The target is Pleckstrin homology domain-containing protein 1-like, from green plants (Viridiplantae), possibly just one domain of it.

Target sequence: MDAILRALGSGADPEDYAGLEFWSDPERVGWLTKQGEYIKTWRRRWFVLKQGKLLWFKESTVSRTSIPRGVIQVGHCLTVKGAEDTLNKPFSFEISTSDGCTMYFIADSDKEKEEWINSIGRCIVQHSRSVTDSEVVDYDSRP

Starting nanobody, numbered sequentially along the chain: EVQLVESGGGLVQAGGSLRLSCVASGIDISDDELAWYRQPPGNERDWVATILGDLTAYADSVKGRFTVSRDNAKNTLYLQMNSLEPEDTATYYCWDEDDAIWGQGTLVTVSS

This is the structural model for those sequences.
């Protein structure tokens, strides 16, 4: 089990974010449009990045009583990169996980897409149990 | 009060069938994305099936054996489980993706 890093997804169990104060002092927040993991429709969600977790909610008014629709353990992700060519959708990006899943997102602008990629990329480096040189260079290359 | 209540769990022999129900109160689930999850004893909660309108999706382990459906007049989500195997033993939960609500679960035990 330690060799397989689970990133999770929709339908988050409360244990998956236990002890995280996601409502307070987040590292990054904002609206993204995410493709459903099981039925591939596009849904707009409020995303919160904090302490190696990326959580999403129905509404932007996130409080301690809010229930995330899902959570990604960012340290269990392998890559984050643009996906415009794959999806033929502007401002799109993807996150791939060590358990073989790929999740797709659309930002509201190219600037927001790049900022999300950079923030998530730094989180992957910071929270990974192991980090390859090529992945670090690709996503955390800014001085 | 908004809640989802599962029922229909029980003990069956391998090869048997069960139909689970999830009744919603305090909300209308007609247009919602709804799912079944299950948690085997001592294990993590796993996705089983999802329904949104006429679209459905199933985990590979249950395809061809389980059917998710709903009856909007009764505000109820169903899971028809056929050809049950001991590996299907779990607590089954319904989930409303739109409103972020879990049910309290119903136990299914499949014996050899």
């Amino acid at each position: 089990m330690d060799a397989i890093l689970r990133a999770l997804g929709s339908g988050a169990d409360p244990e998956d974010y236990a002890g995280l104060e996601f409502w307070s002092d987040p590292e990054r927040v904002g609206w993204l449009t995410k493709q459903g993991e099981y039925i591939k429709t596009w849904r707009r969600r409020w995303f919160v990045l904090k302490q190696g977790k990326l959580l999403w909610f129905k509404e932007s008014t996130v409080s301690r009583t809010s229930i995330p629709r899902g959570v990604i353990q960012v340290g269990h992700c392998l890559t984050v990169k643009g996906a415009e060519d794959t999806l033929n959708k502007p401002f799109s990006f993807e996150i791939s996980t060590s358990d073989g899943c790929t999740m797709y997102f659309i930002a509201d602008s190219d600037k927001e897409k790049e900022e999300w990629i950079n923030s998530i990329g730094r989180c992957i480096v910071q929270h990974s149990r192991s980090v390859t040189d090529s992945e670090v260079v690709d996503y955390d290359s800014r001085p | 009060e908004v809640q989802l209540v599962e029922s229909g769990g029980g003990l069956v022999q391998a090869g048997g069938s069960l139909r689970l129900s999830c009744v919603a109160s305090g909300i209308d689930i007609s247009d919602d994305e709804l799912a079944w999850y299950r948690q085997p004893p001592g294990n993590e909660r796993d996705w089983v099936a999802t329904i949104l309108g006429d679209l459905t999706a199933y985990a590979d382990s249950v395809k061809g054996r389980f059917t998710v459906s709903r009856d909007n007049a009764k505000n109820t989500l169903y899971l028809q489980m056929n050809s049950l195997e001991p590996e299907d033993t779990a607590t089954y939960y319904c989930w409303d993706e739109d409103d972020a609500i879990w049910g309290q679960g119903t136990l299914v035990t499949v014996s050899s």

All structures and binding effects here are computed estimates, and none has been tested in an experiment.

Is Glu97Lys + Ala100Val a neutral change for binding? Prediction: No, it's highly detrimental. In the parent sequence, CDR3's Glu97 forms a salt bridge with target Arg45 and a backbone hydrogen bond to target Arg69, while Ala100 rests against target Ile67. The variant has no reliable pose. Lysine may be repelled by the arginines and valine may crowd its neighbors, but this step can't separate the two.

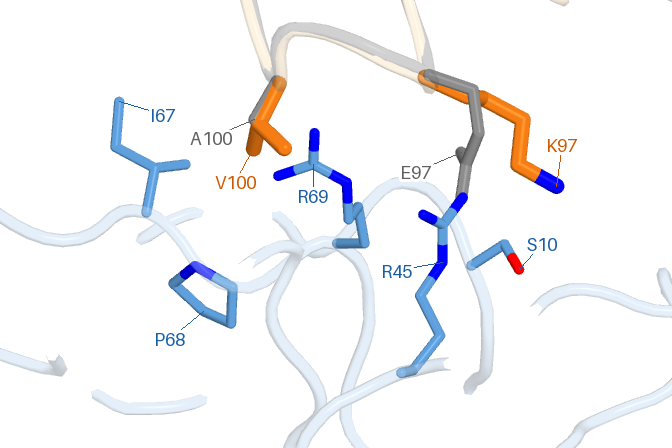
Glu97Lys + Ala100Val laid onto the earlier pose near target Arg45, Ile67 and Arg69, with old side chains gray, new ones orange and target residues blue. Only one of the repeated predictions is pictured each time, with dashes for its possible hydrogen bonds; some don't hold up in repeat predictions, and the text doesn't count them.

What happens to binding in the Asp98Ser variant? Prediction: It likely stays put. Serine gives up the salt bridge to target Arg43, keeps the backbone hydrogen bond to target Arg69 and adds one to target Lys58. A charge at binder position 98 seems dispensable. The parent sequence stays.

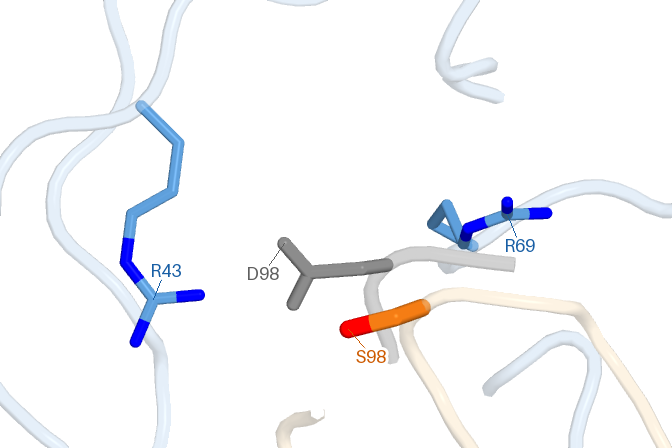
Asp98Ser with target Arg43 and Arg69.

Would Glu33Gln hurt the binder's grip on the target? Prediction: Yes, it would weaken binding sharply. CDR1's Glu33 also pairs with target Arg43, and with glutamine there, no dependable pose emerges. Glutamine has nearly the same shape but no charge, which suggests that this salt bridge matters much more than Asp98's.

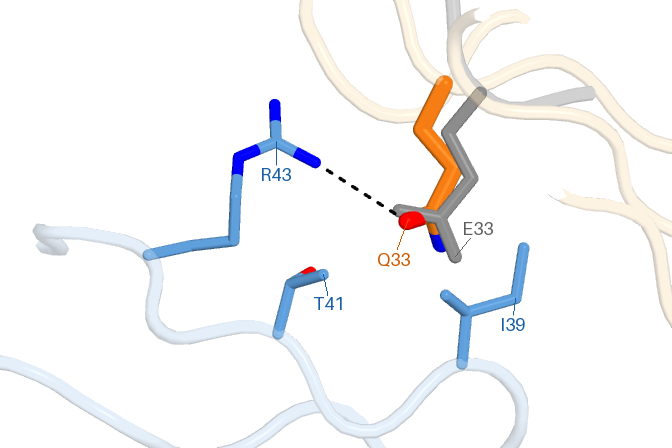
Glu33Gln with target Ile39, Thr41 and Arg43.

True or false: Trp95Asn + Asp99Glu would outperform the parent sequence. Prediction: False, it would underperform. In CDR3, Trp95 lies against target Gly11 and Arg69, while Asp99 only grazes target Lys58 and Arg69. The variant's placement is uncertain. Losing the broad aromatic ring is a plausible cause, though neither mutation is tried alone.

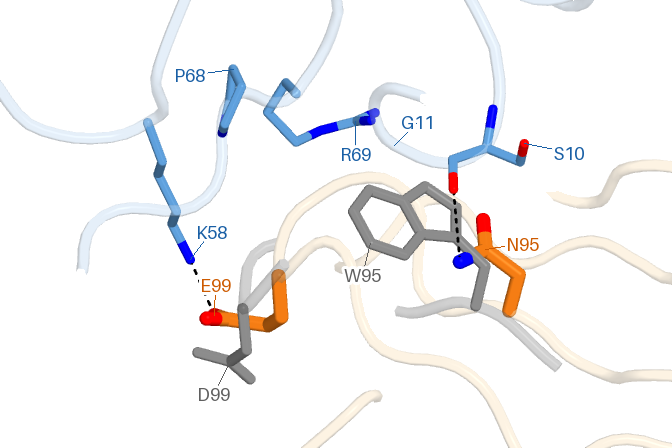
Trp95Asn + Asp99Glu near target Gly11, Lys58 and Arg69.

Up, down, or flat: binding after Leu52Asp + Ala57Gly? Prediction: Down. These CDR2 residues cover a greasy patch, with Leu52 on target Ile39 and Ala57 on target Tyr38. The model can't place the variant convincingly. Adding a charge and removing a methyl group could each spoil that nonpolar fit.

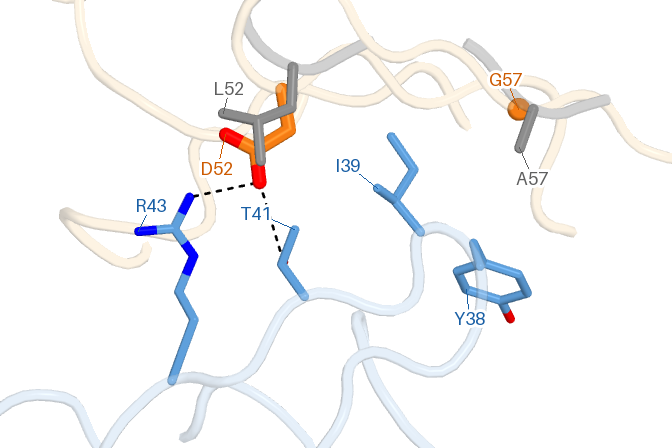
Leu52Asp + Ala57Gly near target Tyr38 and Ile39.

Does Leu52His leave binding unchanged? Prediction: Yes, it's about neutral. Histidine sits against target Ile39 as leucine does, so a ring can apparently do the same job. Elsewhere, the binder's Arg45 loses its salt bridge to target Asp13 at no evident cost. Leucine is retained.

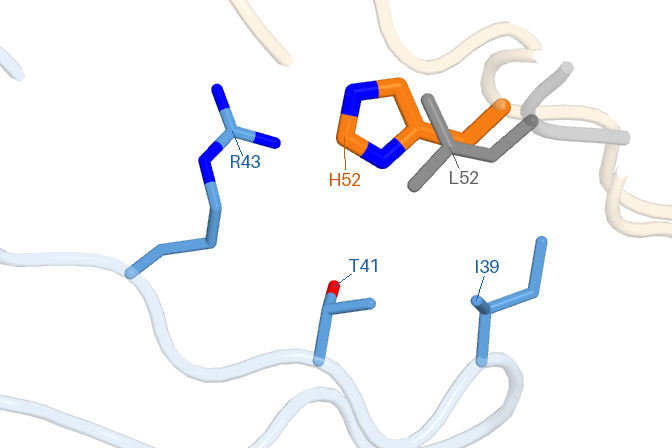
Leu52His with target Ile39, Thr41 and Arg43.

How does binding respond to Ala57Arg + Asp98Phe? Prediction: It likely drops steeply. A long, charged side chain replaces the small alanine against target Tyr38, and a hydrophobic ring replaces the partner of target Arg43. No trustworthy pose results. Since serine is tolerated at 98, added bulk at either site is a likelier culprit than the lost salt bridge alone.

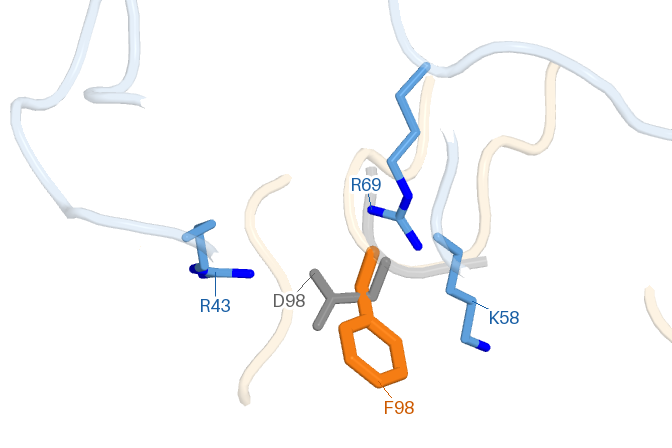
Asp98Phe with target Arg43, Lys58 and Arg69.

Would Ala100Asp loosen the binder's hold? Prediction: Yes, by a wide margin. Alanine's methyl group meets target Ile67, and the aspartate variant finds no clear binding position. Even with target Arg69 nearby, a larger, charged group seems a poor fit beside that hydrophobic side chain.

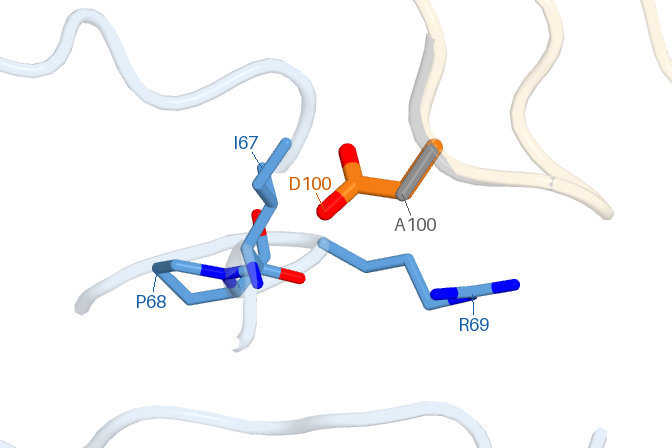
Ala100Asp laid onto the earlier pose beside target Ile67, Pro68 and Arg69.

True or false: Ala100Gly would bind better than the parent sequence. Prediction: True, far better. Glycine only brushes target Ile67 and Arg69, but the binder's framework gains contacts, with Tyr37 against target Gly11 and Trp102 against target Ala12. Removing the methyl group may let the binder settle closer, or let CDR3 bend more comfortably. This variant becomes the parent sequence.

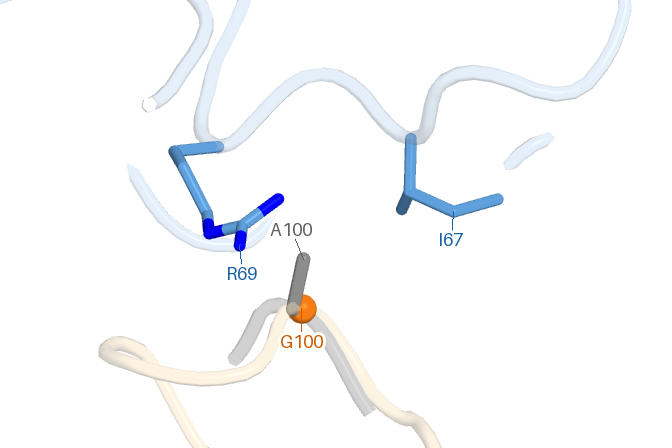
Ala100Gly with target Ile67 and Arg69.

Up, down, or flat: binding after Ala57Val? Prediction: Down. Valine still meets target Tyr38, but binder Tyr37 loses touch with target Gly11, and binder Asp46 loses a salt bridge to target Arg6. The branched side chain may nudge the binder out of its seat, so alanine stays.

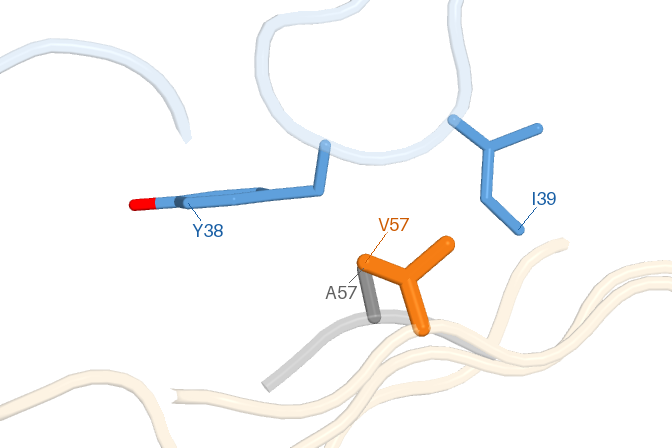
Ala57Val with target Tyr38 and Ile39.

Is Glu33Tyr + Trp95Lys a neutral change? Prediction: No, it's very damaging. The pair removes both the acid facing target Arg43 and the ring covering target Gly11, and the modeled complex becomes unreliable. Lysine also brings a positive charge toward target Arg69. Either mutation could be responsible.

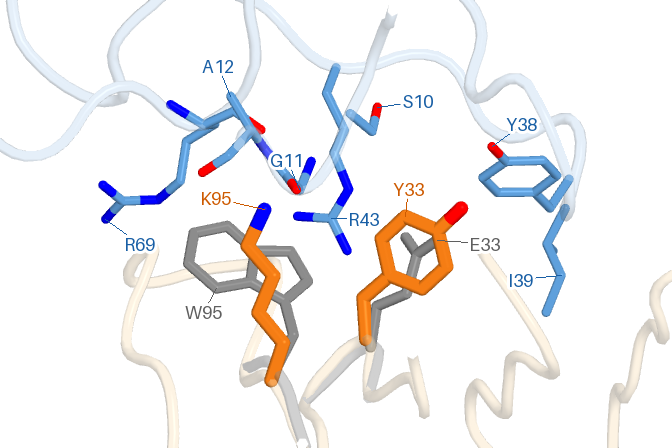
Glu33Tyr + Trp95Lys laid onto the earlier pose near target Gly11, Arg43 and Arg69.

What happens to binding with Leu55Arg + Gly100Asp? Prediction: It likely falls a long way. The binder adopts a different pose. Where CDR2's Leu55 lies on target Ile39, Arg55 lies on target Leu8 and Pro14, and Asp100 has no stable partner. Aspartate at 100 already fares badly alone, so arginine's share is unclear.

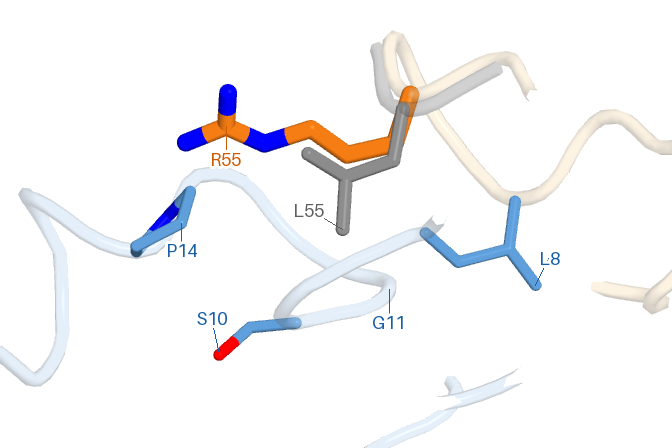
Leu55Arg near target Leu8 and Pro14, with the old binder laid onto the new pose.

Would Thr56Tyr hurt the binder's grip? Prediction: No, binding should hold steady. Both side chains merely skim target Ile39, so this CDR2 position probably has room for a ring but little use for one. Binder Asp98 picks up a backbone hydrogen bond to target Lys58, with no clear benefit. Threonine stays.

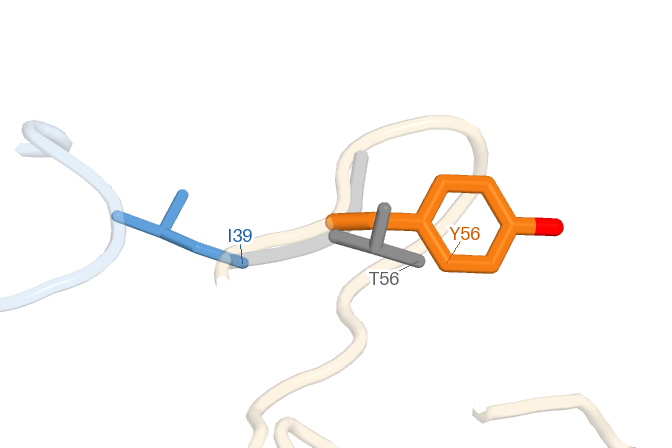
Thr56Tyr with target Ile39.

True or false: Thr50Gln would beat the parent sequence at binding. Prediction: True, it would outperform it. In CDR2, threonine contacts target Ile39, whereas glutamine reaches target Tyr38 as well. The longer, uncharged side chain appears to fill out the patch. The mutation is carried forward.

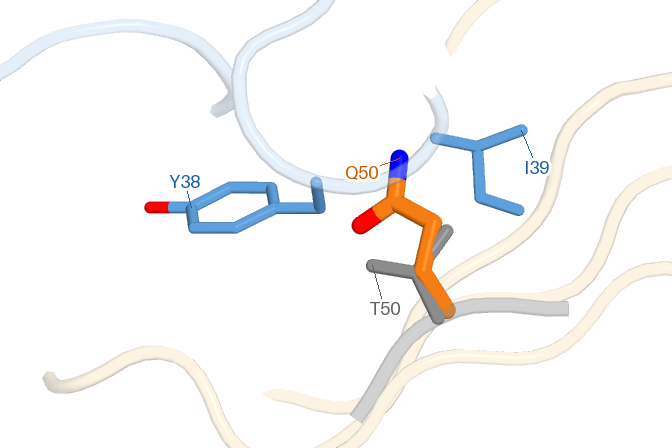
Thr50Gln with target Tyr38 and Ile39.

Up, down, or flat: binding after Glu33Tyr alone? Prediction: Far down. Without the salt bridge to target Arg43, the binder again lacks a credible pose, even with Trp95 intact. Neither an amide nor an aromatic ring stands in for glutamate, which points to its negative charge as the key.

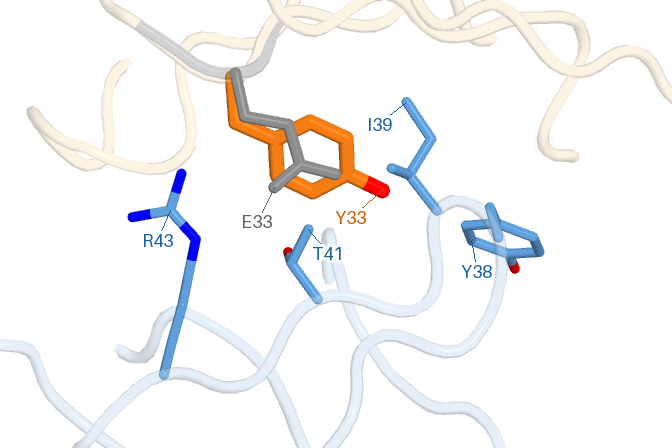
Glu33Tyr laid onto the earlier pose near target Tyr38, Ile39 and Arg43.

Is Leu34Met neutral for binding? Prediction: Yes, essentially. Neither side chain at this CDR1 position makes lasting contact with the target, and swapping one hydrophobic residue for another probably disturbs little. The parent sequence is unchanged.

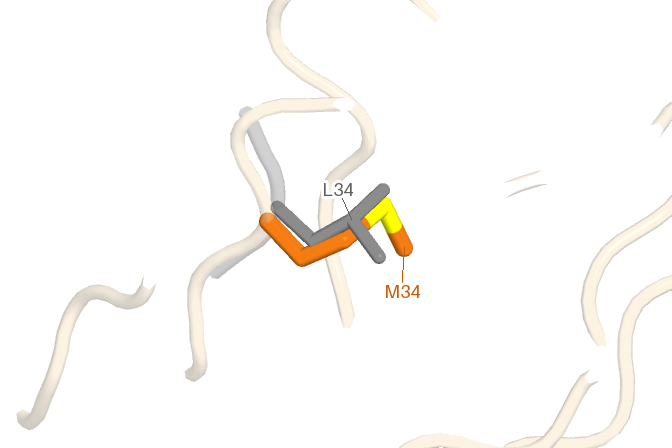
Leu34Met, with no target residue close enough to be drawn.

What happens to binding in the Asp98His + Asp99Met variant? Prediction: It likely goes up. His98 drops the salt bridge to target Arg43 but keeps the backbone hydrogen bond to target Arg69. Met99 loses Asp99's backbone bond to that arginine and only grazes it and target Ile67. Meanwhile, binder Glu97 gains a salt bridge to target Lys58, and binder Arg45 a backbone hydrogen bond to target Arg6, though binder Tyr37 and Trp95 part from target Gly11 and Ile67, respectively. Shedding two neighboring acids may free Glu97 to pair better, but neither mutation can be credited alone. Both are kept.

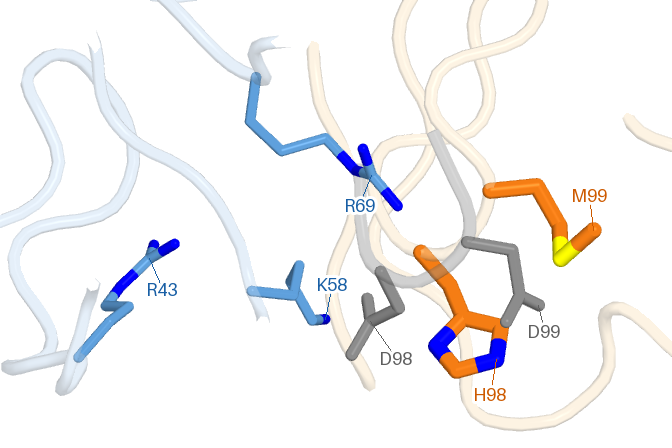
Asp98His + Asp99Met with target Arg43, Lys58 and Arg69.

The best design overall carries Thr50Gln + Asp98His + Asp99Met + Ala100Gly. It has a confidently modeled interface and is predicted to bind far better than the starting nanobody.

Final sequence: EVQLVESGGGLVQAGGSLRLSCVASGIDISDDELAWYRQPPGNERDWVAQILGDLTAYADSVKGRFTVSRDNAKNTLYLQMNSLEPEDTATYYCWDEHMGIWGQGTLVTVSS

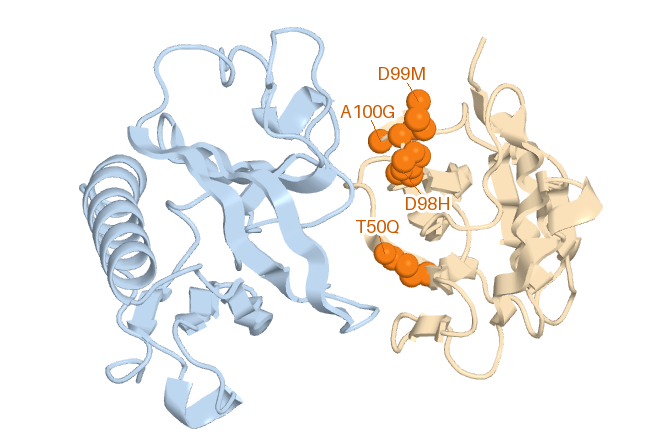
The final complex, with the target pale blue, the binder pale orange and side chains that differ from the start as orange spheres.

Against this target, the predictions favor a few well-placed acids on the binder. Glu33, facing target Arg43, has the clearest support. Glu97 pairs with target Arg45 and Lys58, although it is never mutated alone. Positions 98 and 99 can do without a charge, and the hydrogen bond from 98 to target Arg69 persists with aspartate, serine or histidine.

Around target Tyr38 and Ile39, the models favor uncharged side chains of the right size: Trp47, glutamine at 50, leucine or histidine at 52, Leu55 and a small alanine at 57. Along the target loop from Ser10 to Ala12, the binder's aromatic Tyr37, Trp95 and Trp102 make the contacts, and position 100 does best as glycine.

The changes they disfavor are removing the charge at 33, placing anything larger than alanine at 57, and putting aspartate at 100. Added charges at 52, 55 and 57, replacements for Trp95, and lysine at 97 also look risky, though that evidence comes only from paired mutations.